Nanobody substitutions against ribosome-recycling factor

A proline in a loop just beyond a strand is the landmark of this site on ribosome-recycling factor from Limosilactobacillus reuteri. Every structure and every verdict on binding here comes from a prediction of the interface, not a measurement.

Target sequence: MATGKQILNEAKDKMAKSGDALRRTLADIRAGRANASLLNGVKVDYYGAPTPLNQVASITIPEARQLLVTPYDESSLDNIEKAIYAANLGLTPQNDGSAIRILIPQLTEERRKELVKDVKAELEKAKVAVRNVRREAMDDLKKGNKDGDFNDDEFHDLEKKVQTETDNGIKNLENIAADKEKELMG

Starting nanobody: EVQLVESGGGLVQPGGSLTLSCAASGFTVSKTQMAWYRQAPGKKRELVAYIEIKGGTYYMKSVKGRFTISRDNAKNSVYLQMNSLRAEDTAVYYCAALSDRDFRTYWGQGTLVTVSS

Backbone model:
Amino acid sequence: MATGKQILNEAKDKMAKSGDALRRTLADIRAGRANASLLNGVKVDYYGAPTPLNQVASITIPEARQLLVTPYDESSLDNIEKAIYAANLGLTPQNDGSAIRILIPQLTEERRKELVKDVKAELEKAKVAVRNVRREAMDDLKKGNKDGDFNDDEFHDLEKKVQTETDNGIKNLENIAADKEKELMG
Amino acid sequence: EVQLVESGGGLVQPGGSLTLSCAASGFTVSKTQMAWYRQAPGKKRELVAYIEIKGGTYYMKSVKGRFTISRDNAKNSVYLQMNSLRAEDTAVYYCAALSDRDFRTYWGQGTLVTVSS
């Protein structure tokens, strides 16, 4: 049984999750800068257990186009190299026997513009998801009002609050996309 | 079709000089991060130098001050000027292109440099 407050809170949560999903999707779009976060998803077989790369190695940026991955335990070097390849990030690790060096491709202006288009497309998909959450919440509120769970004054107030959360959710998505666009163009 | 063709390798005495050339086709060198790697017998391939799209350069410590990477955009070519050569510089040298489209590294066939008295 969902109260009007529960309907509103569920919608708010789903809209926040849409923002989180957009952030994750846009994080996969590379700006062509050496950044340790490019390796965030890499899991290394460390004594039989999948372990985040940053727990078994230091990741530094010795030059603007390079990542340097230095294992804390020298015996992990080959497994770290394998894990970077297995993550299918398109990066080519170079193992020198002590550390792994990754040269990061530089983006052209043409490629940056293509990626900006991708950001805008993902933003529009996220907006649709937020509007679908709004529609579901409004339907649930109408049903609750019809069933007598809350009166017309409560229904009207909840409807306004759902619309406000929708507007805030859309604005949040636009800010997320704008930050990514600035990163790609800067 | 992306192609990289190295040339200019050979036998040279210690202290000598060589210029390696890399002729590129299927893409534009001025819009691509280009690099030289080398592989000595029995060793793993290592990064020697690279040149960024805007012209910034990097060199590994053992060659800095002795090697110079450059490019000629009109000839769509990349060069490695190697001076003060040492026995330790003996290797097959590979030209590489780092694509921003598919994030792959494209390799040439390599050219052998032997530094021996």

Numbering is sequential along each chain, with no antibody scheme. Each mutant is made from the incumbent, the best nanobody so far.

1. The substitution p.Phe103Leu trades a CDR3 ring for a smaller aliphatic side chain. The starting design has no reliable placement, so its contacts are unknown. The mutant probably underperforms in silico and is dropped. It cannot be placed either, leaving no structural explanation.

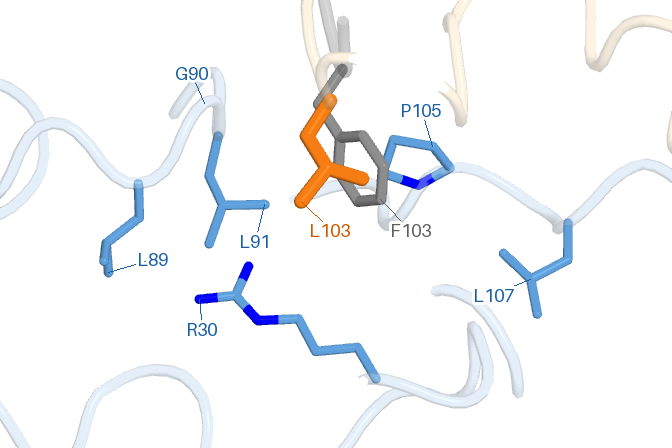
The p.Phe103Leu substitution, old side chain gray and new orange, with target Arg30, Leu91 and Pro105 in blue. Only one of the repeated predictions is pictured each time, with dashes for its possible hydrogen bonds; some don't hold up in repeat predictions, and the text doesn't count them.

2. Still without contacts to read, p.Gln33Met in CDR1 is paired with p.Phe103Trp in CDR3. The predicted gain is large, and this becomes the incumbent. Met33 lies against target Arg65, Leu103 and Pro105, while Trp103 meets target Arg30, Gly32, Leu38, Leu91, Ile104 and Pro105. Nonpolar burial plausibly settles the pose, though this mutant alone cannot apportion credit.

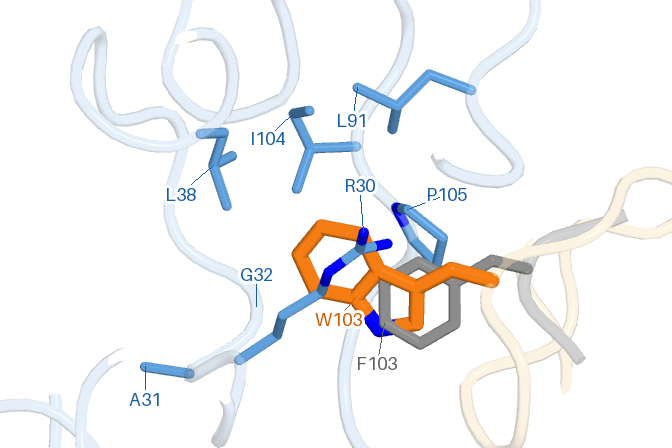
The p.Phe103Trp substitution with target Arg30, Gly32, Leu91 and Pro105.

3. The reversion p.Trp103Phe shrinks the ring lying between target Arg30, Leu91 and Pro105. Predicted affinity is essentially unchanged, and tryptophan stays. Phenylalanine keeps only target Arg30 and Pro105, so the wider contacts seem dispensable. This mutant differs from the start only by Met33, which therefore appears to supply most of the earlier gain.

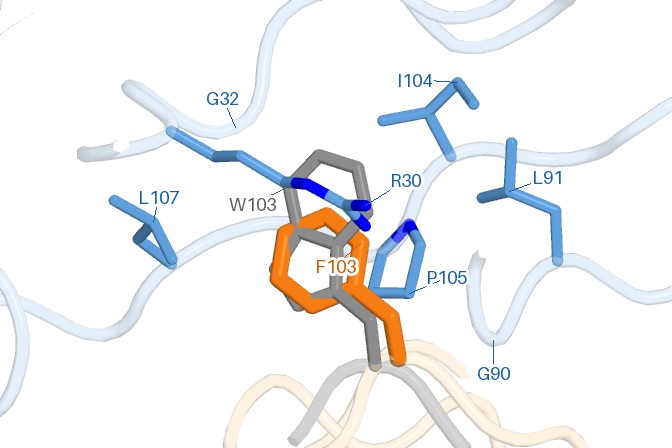
The p.Trp103Phe substitution with target Arg30, Gly32 and Pro105.

4. In CDR1, p.Lys31Tyr replaces a lysine that forms a salt bridge with target Glu110. The mutant comes out slightly behind in the prediction, so lysine remains. Tyrosine only grazes target Thr108, and binder Arg101 also loses its bridge to target Glu114. Weaker charge pairing is the likely cost.

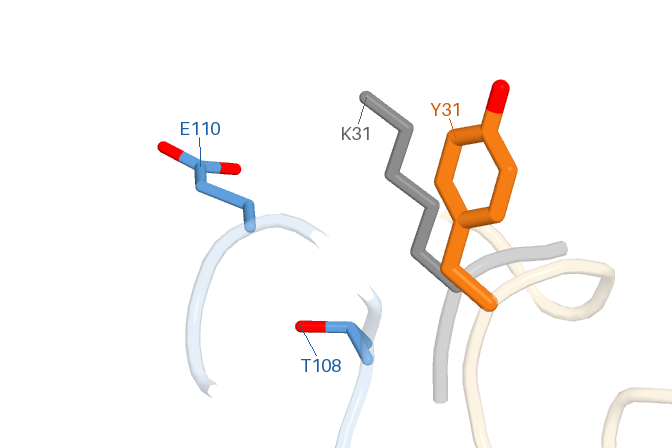
The p.Lys31Tyr substitution with target Thr108 and Glu110.

5. With p.Arg104Pro, proline replaces a CDR3 arginine that merely brushes target Gly90. Predicted affinity decreases sharply, and the incumbent stands. The nanobody no longer docks convincingly. Proline restricts the backbone and removes its amide hydrogen, so the cause may lie in loop shape.

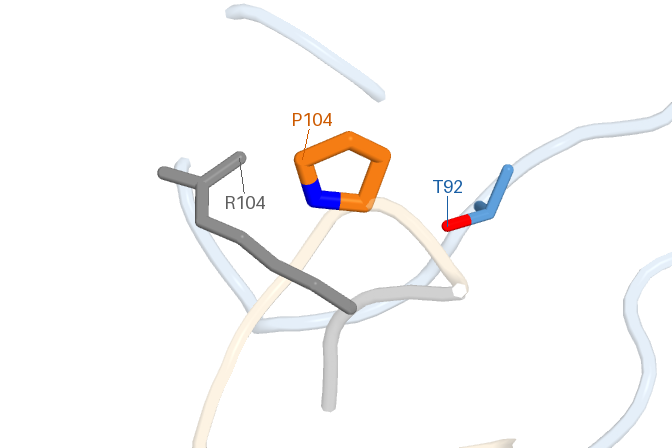
The p.Arg104Pro substitution with target Thr92, the old binder superposed on the new pose.

6. Here p.Met33Gln accompanies p.Tyr58Trp in CDR2. The methionine rests on target Arg65, Leu103 and Pro105, the tyrosine on target Glu63 and Gln66. The pair underperforms in silico and is discarded. Gln33 hydrogen-bonds to the backbone of target Gln106, and Trp58 to target Glu63, but binder Tyr50 loses its bond to target Gln66. The new polar contacts may not repay the lost packing around target Leu103.

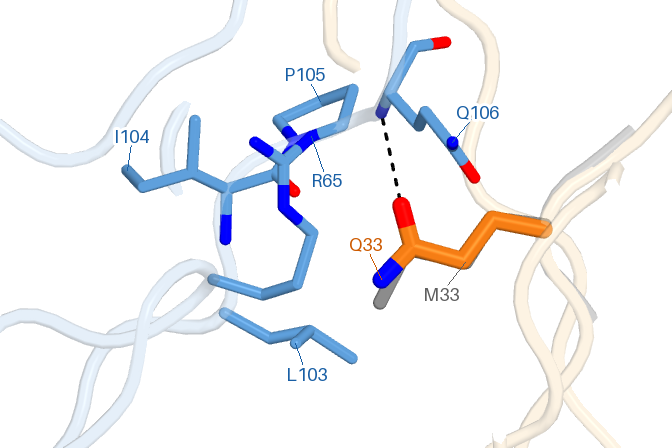
The p.Met33Gln substitution with target Arg65, Leu103, Pro105 and Gln106.

7. Two CDR3 substitutions come together, p.Leu98Gln and p.Arg101His. The leucine covers target Leu103 and Pro105; the arginine pairs with target Glu114 while lying against the like-charged Arg111. The result is a predicted loss, and neither is kept. Gln98 bonds to the backbone of target Leu103 but stops packing against that residue, and His101 scarcely reaches target Arg111. Either reduced nonpolar cover or the missing salt bridge could be responsible.

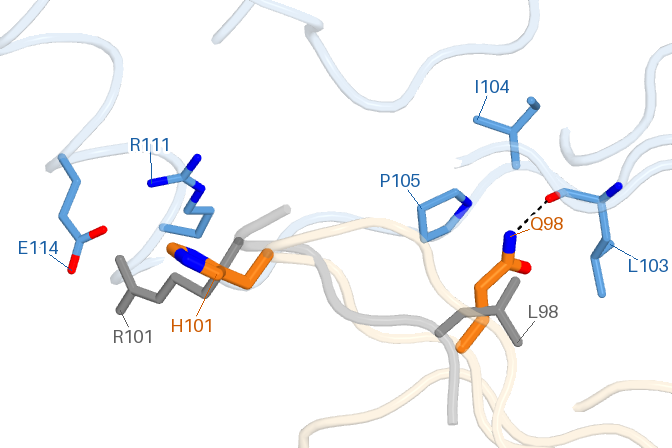
The p.Leu98Gln and p.Arg101His substitutions with target Leu103, Pro105, Arg111 and Glu114.

8. In CDR2, p.Tyr50Leu replaces a residue that leans on target Arg65 and Leu103 and hydrogen-bonds to Gln66. The mutant falls far behind in the prediction and is set aside. No dependable pose remains. Leucine is hydrophobic too, so the ring's shape, its hydroxyl or both probably matter.

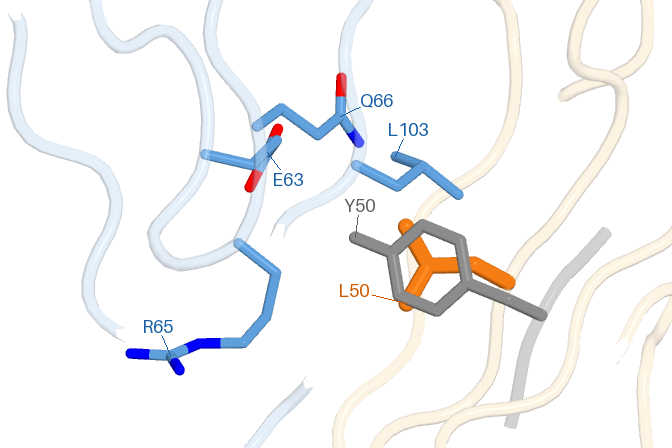
The p.Tyr50Leu substitution with target Arg65, Gln66 and Leu103.

9. The substitution p.Ile53Leu moves a branch point in CDR2, where isoleucine touches target Gln106 and Thr108 and bonds to that glutamine through its own backbone. Predicted affinity increases slightly, making this the incumbent. Leucine has the same contacts, so they do not explain the difference.

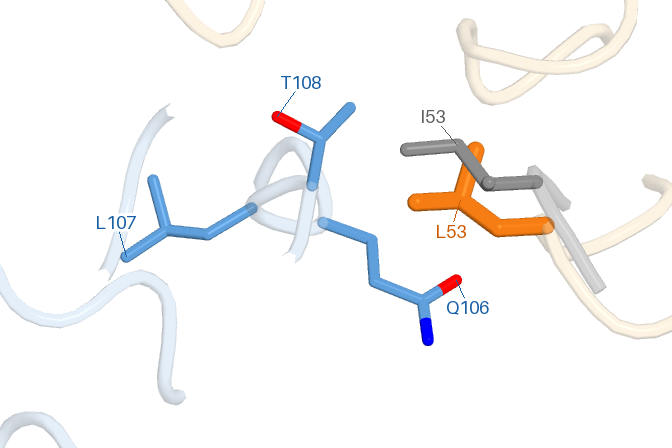
The p.Ile53Leu substitution with target Gln106, Leu107 and Thr108.

10. In CDR3, p.Asp100Ala removes a carboxylate. The aspartate contacts target Leu107 and Arg111 and hydrogen-bonds to both the side chain and backbone of target Thr108. A slight predicted gain carries alanine forward. It sits against target Pro105 and Leu107, while binder Arg101 loses its close approach to target Arg111. Less repulsion and a lower cost of shedding water may outweigh the lost bonds.

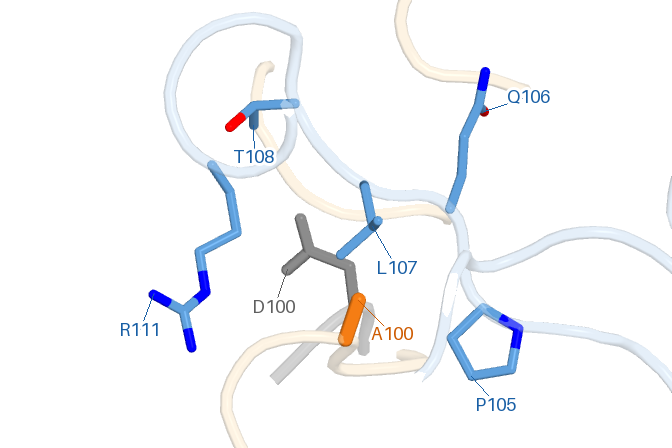
The p.Asp100Ala substitution with target Pro105, Leu107, Thr108 and Arg111.

11. Now p.Tyr58Trp comes alone, enlarging the ring against target Glu63 and Gln66. The prediction is about level, and tyrosine stays. Tryptophan keeps both partners and adds a hydrogen bond to the glutamate, without evident benefit. Although the background differs, this points to p.Met33Gln as the likelier liability in mutant 6.

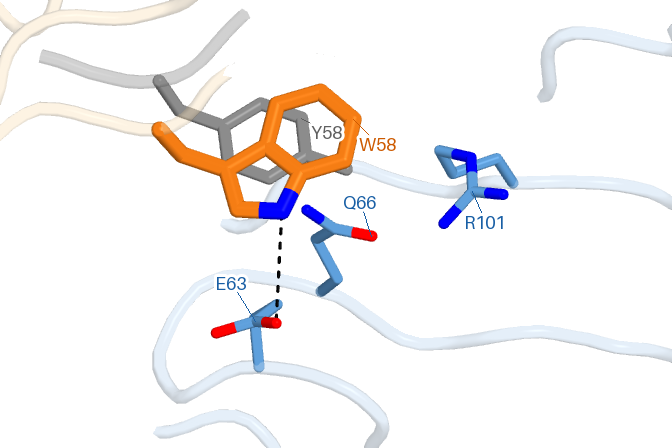
The p.Tyr58Trp substitution with target Glu63, Gln66 and Arg101.

12. The reversion p.Leu53Ile joins p.Leu98Pro. Binder Leu53 contacts target Gln106 and Thr108, and Leu98 covers target Leu103 and Pro105. Predicted affinity decreases, so both leucines remain. The replacements keep those partners, but binder Tyr50 loses its hydrogen bond and Met60 leaves target Arg101. Since isoleucine alone made little difference, proline probably contributes, perhaps by constraining CDR3.

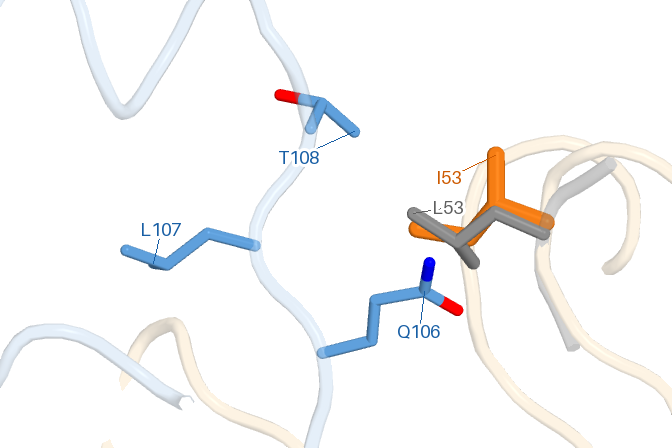
The p.Leu53Ile substitution with target Gln106, Leu107 and Thr108.

13. The same leucines, lying along the target from Leu103 to Thr108, change through p.Leu53Ser and p.Leu98Val. This mutant comes out behind in the prediction and is not retained. Serine hydrogen-bonds to target Gln106 but gives up the earlier backbone bond and packing, whereas valine keeps both its partners. Smaller side chains may fill the interface less well, though their effects cannot be separated.

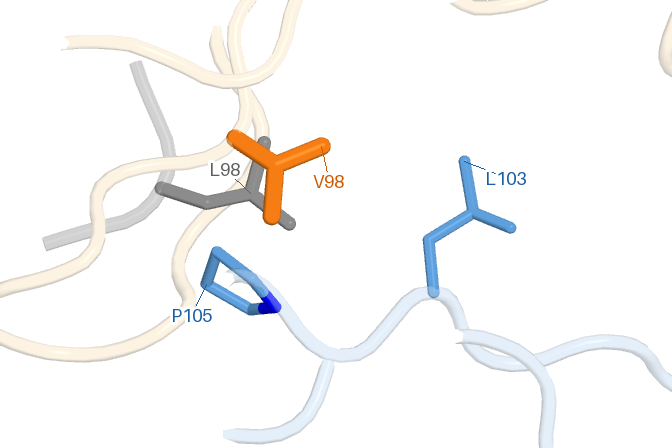
The p.Leu98Val substitution with target Leu103 and Pro105.

14. With p.Tyr58His, a smaller, more polar ring replaces the one resting on target Glu63 and Gln66. A slight predicted loss leaves the incumbent in place. Histidine only skims target Glu63, and binder Tyr50 loses its bond to target Gln66. Given that tryptophan is tolerated, the position seems to prefer a ring large enough to reach both residues.

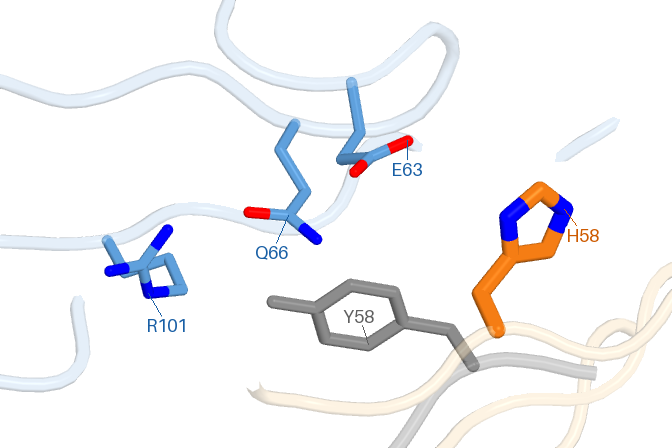
The p.Tyr58His substitution with target Glu63, Gln66 and Arg101.

15. The substitution p.Arg104Pro returns on the present incumbent, whose arginine still makes only glancing contact with target Gly90. It underperforms badly in silico and is rejected. A pose survives this time, but proline has no consistent partner, and the contacts of binder Lys31, Met33 and Tyr50 change. These distant effects fit an altered CDR3 backbone shifting the whole interface.

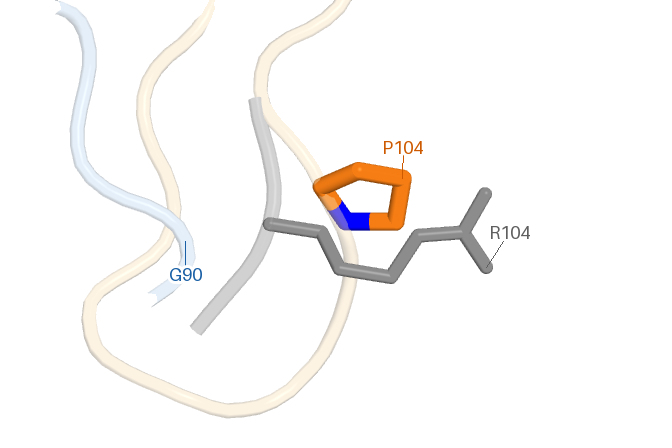
The p.Arg104Pro substitution with target Gly90.

16. Tyrosines enter two loops through p.Leu53Tyr and p.Trp103Tyr. The leucine meets target Gln106 and Thr108, the tryptophan target Arg30, Gly32 and Pro105. Predicted affinity decreases, and neither is adopted. Tyr53 adds contact with target Leu107 but loses its backbone bond; Tyr103 bonds to the backbone of target Arg30 but leaves Gly32 and Pro105. Either loss could account for the result.

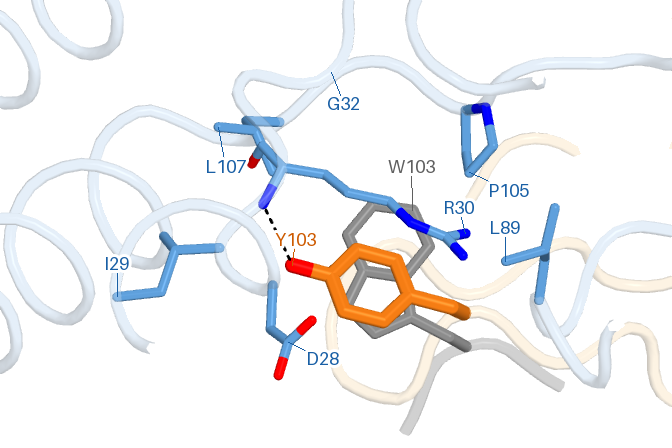
The p.Trp103Tyr substitution with target Arg30, Gly32 and Pro105.

The best design overall is mutant 10, carrying p.Gln33Met, p.Ile53Leu, p.Asp100Ala and p.Phe103Trp. It comes out far ahead of the start in the prediction, with moderate confidence in the modelled interface.

Final sequence: EVQLVESGGGLVQPGGSLTLSCAASGFTVSKTMMAWYRQAPGKKRELVAYIELKGGTYYMKSVKGRFTISRDNAKNSVYLQMNSLRAEDTAVYYCAALSARDWRTYWGQGTLVTVSS

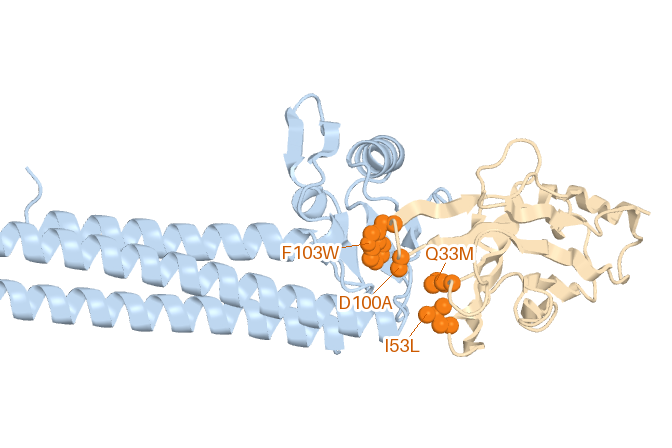
The whole final complex, target pale blue and binder pale orange, with side chains that differ from the start as orange spheres.

The predictions favor nonpolar cover over target Leu103 and Pro105. On the binder, Met33 has the strongest support, with Leu98, Ala100 and framework Tyr37 and Leu47 completing the patch. Binder position 50 favors tyrosine, which both packs and hydrogen-bonds. Position 53 slightly prefers leucine to isoleucine, 58 takes tyrosine or tryptophan, and 103 takes tryptophan or phenylalanine. Lysine is mildly preferred to tyrosine at 31. Framework Lys44 pairs with target Asp78 and Glu81, although no mutant tests it.

The clearest things to avoid in the binder are proline at 104 and leucine at 50. Polar replacements at 33, 53 and 98 also look unfavorable, on the weaker evidence of paired substitutions. At this site, the predictions generally favor keeping hydrophobic packing and loop shape over trading them for new hydrogen bonds.